The target is a DUF357 domain-containing protein from a Micrarchaeota archaeon.

Target sequence: MQKSRAEKSLKKLYSRIDDSKSLGHHSRYPDVFNLAMQYAGDAAYYFKKEDYFSSFGCSDYAYGLLDALLILEGKKGDFPE

Starting antibody Fv, numbered sequentially along each chain: VH: QVQLVQSGAEVKKPGASVKVSCKASGYTFTSYDIHWVRQAPGQGLEYMGWILLNNGITNYAQKFQGRVTMTRDTSISTVYMEVRRLRSDDTAVYYCATLYWNYSVWGQGTLVTVSS VL: DIVMTQSPSSLSASVGDRVTITCRASQNVYYFLHWYQHEPGKAPKLLIYAADKLQGGVTSRFSGSGSGTDFTLTISTLQPEDFATYYCLQDYKNPDTFGGGTKVDIK

Predicted starting complex, target first:
């Protein structure tokens, strides 16, 4: 259950990273985007170590950082959740 | 800065065991895992597995399951990697490394030679 | 295990050449693909992490691209110090796996 939820969260995050890059957020908001990428790396790290609780927390935080960039540009509703 | 210093070269006979040490010095918050990678003569890099320094949890590549044991001694910040039932094709340079994101620190390598 | 297939296994090139090396994963590794340079007698050196991010202290002649299963390392203008063997590494799933390597030799 925890593994399945953490894995789903990671895959959703990776899709959101692609969306954020296609919008140019990595260039316009490099500090926030790079922080999100760092937490995405942490989420994958914890997932591989079977720490699904920490993995989920890191991926959820990274997802929230990327959501904030969508909100700032009025694009939150443009992408599936 | 983290530095990884490995134990010296070893010569072993087939059937013996070898235990290579890897001492971490300096400091980092970004990773507690130590990875082991080897390179046999004329071959590419071969991943062996990892150990978490903070709790001793391990993960071994399938090829090495049952023959390799990784342990740690946190009081001296040292990881050990043991290969049992050595064969001539275990002759290689063995590296310990921290491998995480942009964080990549490697030991100097330890040559293990297995010959009759 | 995720199999990483590098191509070519070796190449000969001259100083100043543009060199491309490819790596294909047997399954989706997303962005968890890294490129290493390895010279005999030295430890491997990280060049590119997370598919396209240049490691600090590494010359901008190196660049990476791709995601998912298909990745490329590019050396824009080959220099004498770039003659080495290059490896991709995936760390998406246990165990980590290296590609077979690409040896870049002087022509």
């Amino acid at each position: 259950m925890q593994k399945s939820r953490a894995e789903k969260s990671l895959k959703k995050l990776y899709s959101r990273i692609d969306d954020s890059k296609s919008l140019g957020h990595h260039s316009r908001y490099p500090d926030v985007f790079n922080l999100a990428m760092q937490y995405a790396g942490d989420a994958a790290y914890y997932f591989k170590k079977e720490d699904y609780f920490s993995s989920f927390g890191c991926s959820d935080y990274a997802y929230g950082l990327l959501d904030a960039l969508l909100i700032l540009e009025g694009k939150k509703g443009d992408f599936p959740e | 800065q983290v530095q990884l210093v490995q134990s010296g070269a070893e010569v072993k006979k087939p059937g013996a065991s070898v235990k290579v040490s890897c001492k971490a010095s300096g400091y980092t918050f970004t990773s507690y895992d130590i990875h082991w990678v080897r390179q046999a003569p004329g071959q590419g890099l071969e991943y062996m597995g990892w150990i978490l320094l903070n709790n001793g949890i391990t993960n071994y590549a399938q090829k090495f399951q049952g023959r390799v044991t990784m342990t740690r001694d946190t009081s001296i910040s040292t990881v050990y990697m043991e290969v049992r039932r050595l064969r001539s094709d275990d002759t290689a340079v063995y590296y310990c490394a921290t491998l995480y994101w942009n964080y990549s620190v490697w030991g100097q390598g330890t040559l293990v030679t297995v010959s009759s | 295990d995720i199999v990483m297939t590098q191509s070519p296994s070796s190449l000969s090139a001259s100083v100043g050449d543009r060199v491309t090396i490819t790596c294909r994963a047997s399954q989706n590794v997303y962005y968890f693909l890294h490129w290493y340079q390895h010279e005999p007698g030295k430890a491997p050196k990280l060049l590119i992490y997370a598919a396209d991010k240049l490691q600090g202290g590494v010359t901008s002649r190196f660049s990476g691209s791709g995601s998912g299963t298909d990745f490329t390392l590019t050396i824009s203008t080959l220099q004498p110090e770039d003659f080495a063997t290059y490896y991709c590494l995936q760390d998406y799933k246990n165990p980590d796996t290296f590609g077979g390597g690409t040896k870049v030799d002087i022509k």

All structures and binding outcomes here are computer predictions rather than measurements.

## Step 1: Heavy S31I, light Y30I and Y31H

Heavy Ser31 only grazes the target's Tyr45. Light Tyr30 rests on target Tyr14, while light Tyr31 lies against Ile17 and Asp18 and hydrogen-bonds to the latter. With all three replaced, the variant is predicted to bind far less strongly than the starting design, which remains the template, the best design so far. No reliable pose emerges. Losing both CDR-L1 tyrosines is a plausible cause, but the three replacements cannot be judged separately.

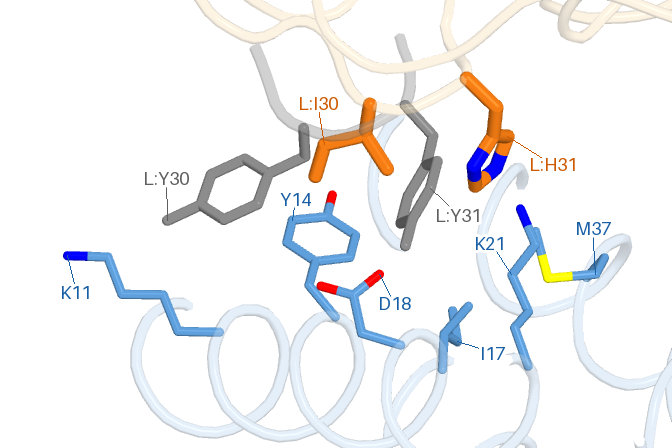
Light Y31H and Y30I near Tyr14, Ile17 and Asp18, with old side chains gray, new ones orange and target residues blue. Each close-up shows one of several predicted models, with close polar atoms joined by dashes; the text goes by what most predictions agree on, which may be fewer bonds.

## Step 2: Light Y31K

Here light Tyr31, the partner of target Ile17 and Asp18, becomes lysine on its own. The predicted call is a large drop in binding, so the template stays. The variant cannot be placed on the target with confidence. Lysine could in principle pair with Asp18, but in these surroundings a flexible, charged chain apparently cannot stand in for the ring.

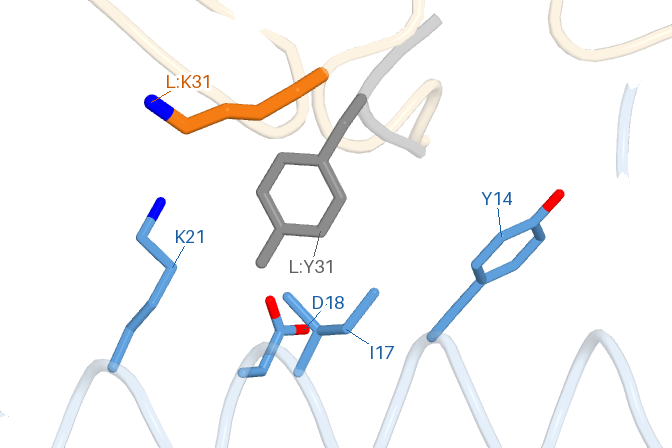
Light Y31K near target Tyr14, Ile17, Asp18 and Lys21.

## Step 3: Heavy S31N

Heavy Ser31, at the fringe of target Tyr45, becomes the slightly larger asparagine. This leaves predicted affinity about as it is, and the serine stays. Asn31 forms a backbone hydrogen bond with Tyr45, which may do little more than replace a bond to water.

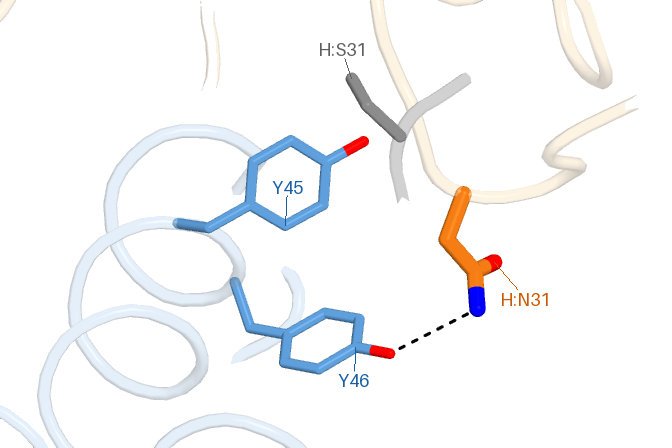
Heavy S31N near target Tyr45 and Tyr46, with the old binder laid onto the new pose.

## Step 4: Light Y31K and D96L

The lysine replacement at light Tyr31, beside Ile17 and Asp18, is paired with leucine at light Asp96, which forms a salt bridge with target Lys48. Modelled recognition of the target is much poorer, and neither replacement is kept. There is no dependable pose to inspect. Leucine cannot keep the salt bridge, but Y31K alone already causes a large loss, so the cost of D96L is unknown.

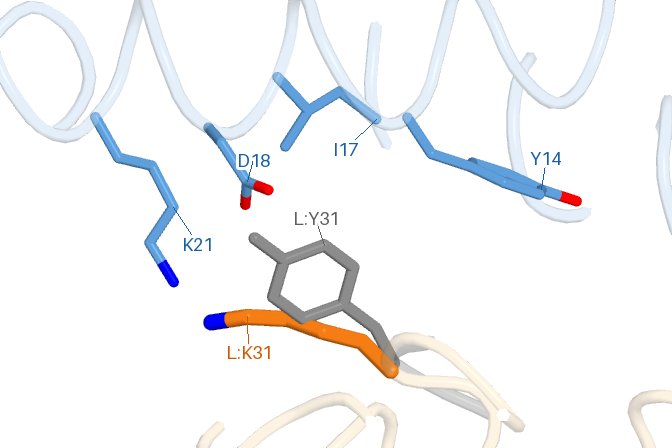
Light Y31K laid onto the template's pose, near target Tyr14, Ile17, Asp18 and Lys21.

## Step 5: Heavy T30K and light Y92L

Heavy Thr30 has no lasting contact with the target, and light Tyr92 just brushes Lys11, Tyr14 and Lys48. With both replaced, predicted binding improves, and this variant becomes the template.

Heavy Lys30 makes no lasting contact either, and light Leu92 only skims Tyr14 and Lys48. Elsewhere, light Phe32 now reaches target Gly41. A smaller residue at light 92 might let the loops settle closer, but the contacts explain little and neither replacement can claim the gain.

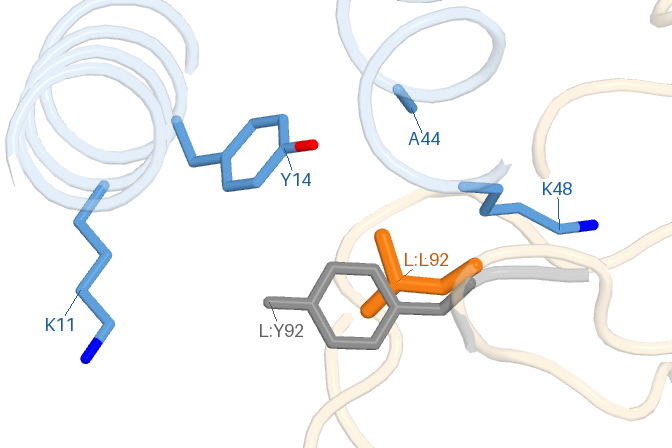
Light Y92L near target Lys11, Tyr14, Ala44 and Lys48.

## Step 6: Heavy Y32L and light D96F

Heavy Tyr32 has only a glancing contact with target Tyr45, while light Asp96 pairs with Lys48. The variant is expected to bind far less strongly than the template and is set aside. Its pose is uncertain. Putting a bulky, uncharged ring where Lys48 had an acidic partner is the likelier cause, though heavy Y32L may contribute.

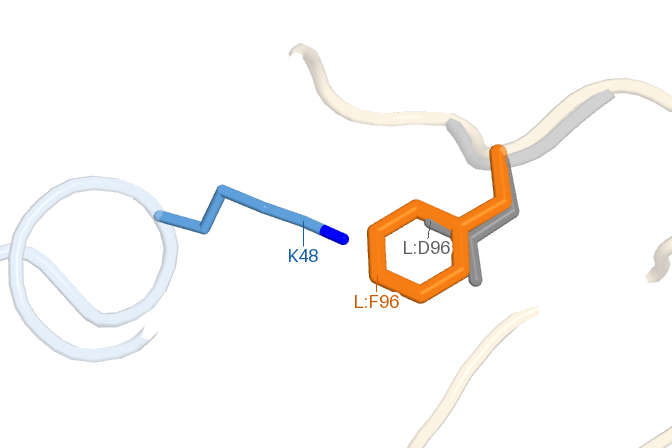
Light D96F laid onto the template's pose, beside target Lys48.

## Step 7: Heavy Y32F and light Y31D

Heavy Tyr32, at the edge of Tyr45, loses its hydroxyl. Light Tyr31, which in this template touches Ile17, Lys21 and Met37 and hydrogen-bonds to Asp18, becomes aspartate. The pair is predicted to reduce binding, so the template stands.

Heavy Phe32 grazes Tyr45 as before. Light Asp31 forms a salt bridge with target Lys21, but light Asp52 loses its own bridge to that lysine. The variant seems to trade one ion pair for another while giving up the tyrosine's packing and placing a negative charge near Asp18.

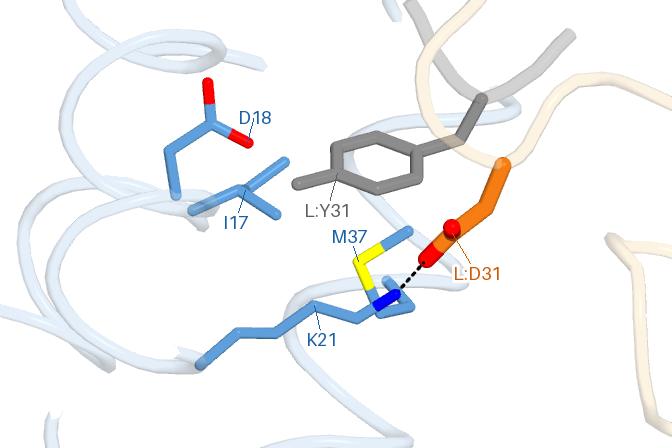
Light Y31D near target Ile17, Asp18, Lys21 and Met37.

## Step 8: Light K53M

Light Lys53, in CDR-L2, leans against target Met37. Replacing it with methionine improves predicted affinity, and the variant is the new template. Met53 keeps the Met37 contact and adds one with Asn34. Methionine is about as long and flexible as lysine but uncharged, which probably suits a nonpolar neighbour like Met37 better.

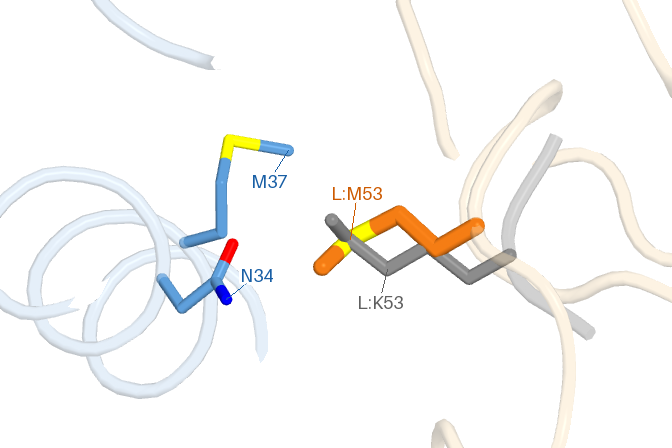
Light K53M beside target Asn34 and Met37.

## Step 9: Heavy S31N, light Y31K and K93L

Heavy Ser31 now has no consistent target contact. Light Tyr31 lies along Ile17, Asp18 and Lys21, still hydrogen-bonded to Asp18, and light Lys93 lightly brushes Lys48. In the triple variant, predicted recognition is much poorer, and the template is unchanged.

Light Lys31 meets Tyr14 and forms a salt bridge with Asp18, light Leu93 skims Phe47, and heavy Asn31 makes its backbone bond with Tyr45. Heavy Trp101 shifts from Met37 to Tyr14 and Ala40, while light Asp91 loses its backbone hydrogen bond to Lys48. These exchanges do not clearly explain so large a drop, but they show that a new salt bridge is no guarantee of a gain.

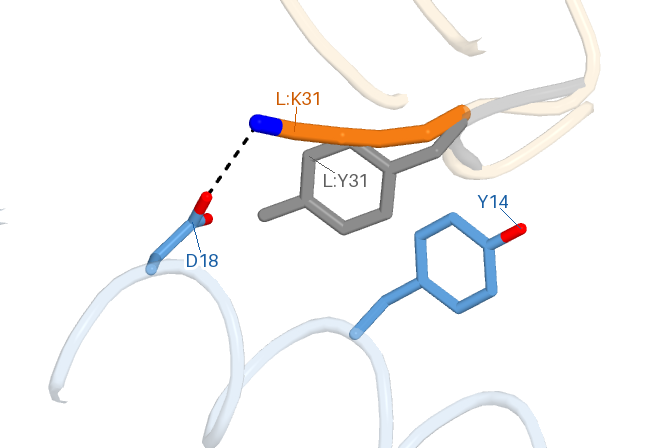
Light Y31K beside target Tyr14 and Asp18, with the old binder laid onto the new pose.

## Step 10: Light Y31K and N94D

Light Tyr31, over Ile17, Asp18 and Lys21, becomes lysine. Light Asn94, which sits against target Lys48 and hydrogen-bonds to its backbone, becomes aspartate. Computed binding worsens sharply, and both replacements are dropped. No trustworthy pose is found. Aspartate lacks the amide that can donate a bond to a backbone carbonyl, but Y31K could account for the loss by itself.

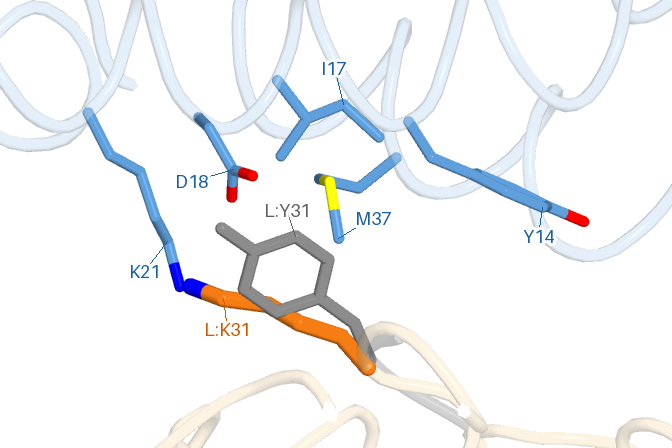
Light Y31K laid onto the template's pose, near target Tyr14, Ile17, Asp18, Lys21 and Met37.

## Step 11: Light Y30L and D91N

Light Tyr30 rests on target Tyr14, and light Asp91 hydrogen-bonds to Lys48 through its backbone. The variant is predicted to bind less strongly than the template and is not kept.

Both contacts survive, and heavy Trp101 picks up Gln38, but light Asn94 no longer nestles against Lys48. Leucine may cover Tyr14 less well than a ring does, or removing a negative charge near Lys48 may loosen that region. This pair cannot tell the two apart.

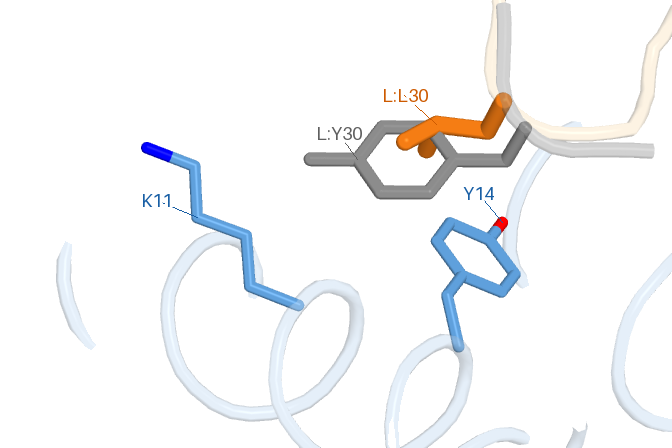
Light Y30L near target Lys11 and Tyr14.

## Step 12: Heavy Y100L

Heavy Tyr100, in CDR-H3, lies against target Asp42 and Tyr45 and hydrogen-bonds to Asp42. The prediction for leucine is little change in binding, so the tyrosine stays. Leu100 keeps only the Tyr45 contact. This suggests that covering Tyr45 matters more here than the bond to Asp42.

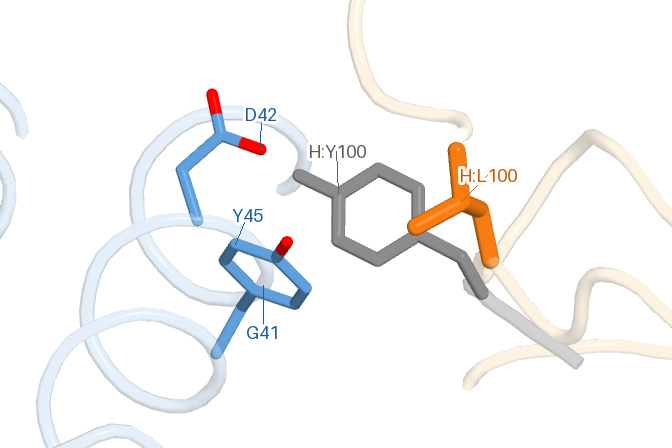
Heavy Y100L near target Gly41, Asp42 and Tyr45.

## Step 13: Light N94T

Light Asn94, which holds target Lys48 through packing and a hydrogen bond to its backbone, becomes threonine. This weakens predicted affinity, and the template stays. Thr94 loses the bond and hardly reaches Lys48. Its short, branched side chain probably cannot put a donor where the asparagine amide sits.

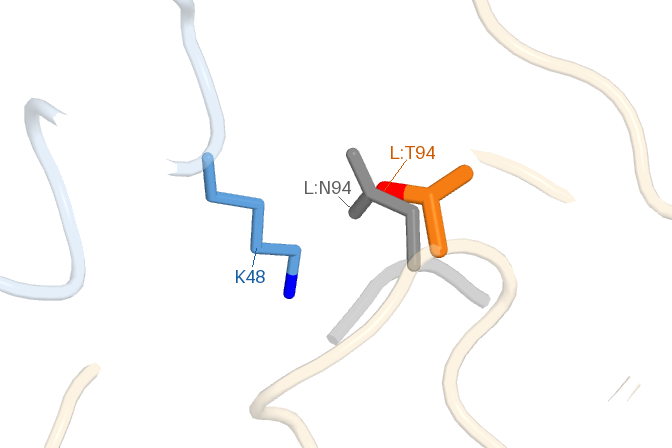
Light N94T beside target Lys48.

## Step 14: Light Y31K, F32V and K93L

Light Tyr31 covers Ile17, Asp18 and Lys21, light Phe32 sits against Tyr14 and Ala44, and light Lys93 grazes Lys48. With all three replaced, modelled recognition is better, and the variant becomes the template.

Lys31 lies along Tyr14 and forms a salt bridge with Asp18, Val32 keeps both of the phenylalanine's partners, and Leu93 stays marginal. Heavy Trp101 gains Tyr14 and Ala40, and light Tyr30 hydrogen-bonds to Glu7. In exchange, heavy Asp33 and Leu52 lose their packing against Lys49, and light Asp91 loses its bond to Lys48.

Step 9 shares Y31K and K93L but has heavy S31N instead of F32V. Since S31N alone was neutral on an earlier template, the smaller valine may be what lets the lysine and Trp101 fit well. F32V is never tested alone, however, so the gain belongs to the combination.

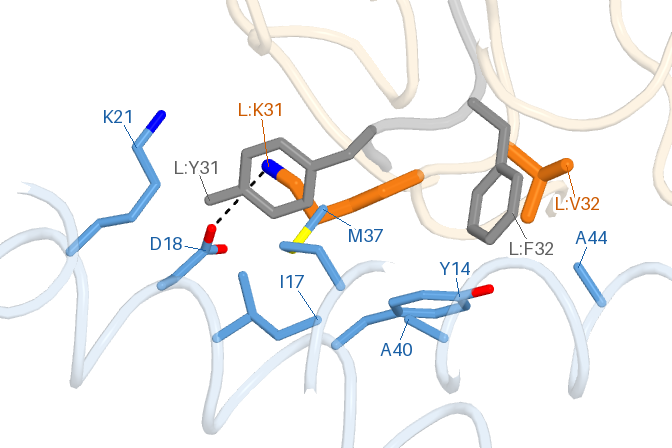
Light Y31K and F32V near target Tyr14, Asp18, Ala40 and Ala44.

## Step 15: Heavy S31F and light V32E

Heavy Ser31 is just within reach of Tyr45, and light Val32 is tucked against Tyr14 and Ala44. Predicted binding falls steeply with these replacements, and the template stands. The variant has no convincing pose. Glutamate would bring a charge into a nonpolar spot, a likely penalty, though the bulk of heavy Phe31 may also interfere.

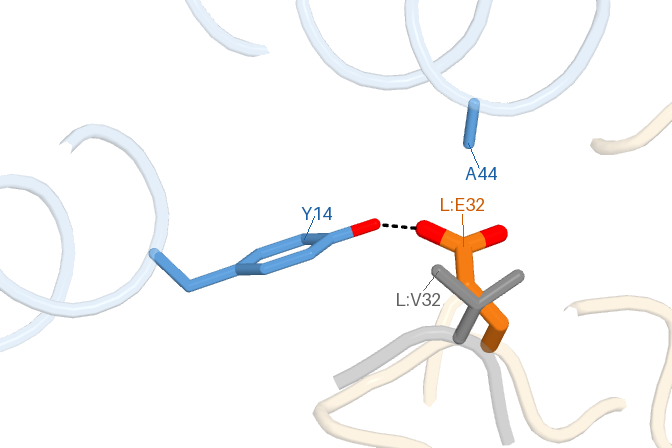
Light V32E near target Tyr14 and Ala44.

## What the target wants

The best design comes from step 14 and carries heavy T30K with light Y31K, F32V, K53M, Y92L and K93L. It is predicted to bind far better than the start, with a confidently modelled interface.

Final design: VH: QVQLVQSGAEVKKPGASVKVSCKASGYTFKSYDIHWVRQAPGQGLEYMGWILLNNGITNYAQKFQGRVTMTRDTSISTVYMEVRRLRSDDTAVYYCATLYWNYSVWGQGTLVTVSS VL: DIVMTQSPSSLSASVGDRVTITCRASQNVYKVLHWYQHEPGKAPKLLIYAADMLQGGVTSRFSGSGSGTDFTLTISTLQPEDFATYYCLQDLLNPDTFGGGTKVDIK

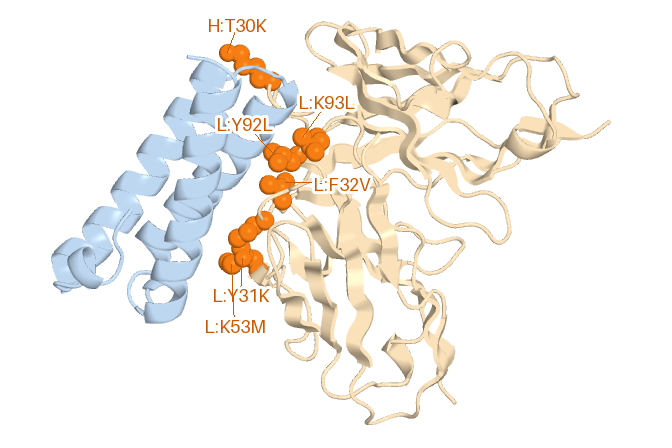
The whole final complex, with the target pale blue, the binder pale orange and side chains that differ from the start as orange spheres.

The predictions favor nonpolar cover for the target's helical face. Heavy Trp101 spans Tyr14, Met37, Ala40 and Gly41, while light Val32 and Leu92 meet Ala44 and, respectively, Tyr14 and Phe47. Light 53 prefers methionine to lysine beside Met37. Light Tyr30 lies on Tyr14 and bonds to Glu7, and heavy 100 can cover Tyr45 with either tyrosine or leucine.

Around that patch, the favored design answers target lysines with aspartates: light Asp52 for Lys21, light Asp96 for Lys48 and heavy Asp33 for Lys49, which also rests against heavy Trp50. Light 94 is best left as asparagine, bonded to the Lys48 backbone. Light 31 needs a partner for Asp18, either tyrosine or, in the company of Val32 and Leu93, lysine.

The predictions argue against lysine at light 31 while Phe32 remains, and against threonine at light 94. Acids at light 31 or 32 and hydrophobic replacements for light Asp96 also look unwise, although those appear only alongside other changes.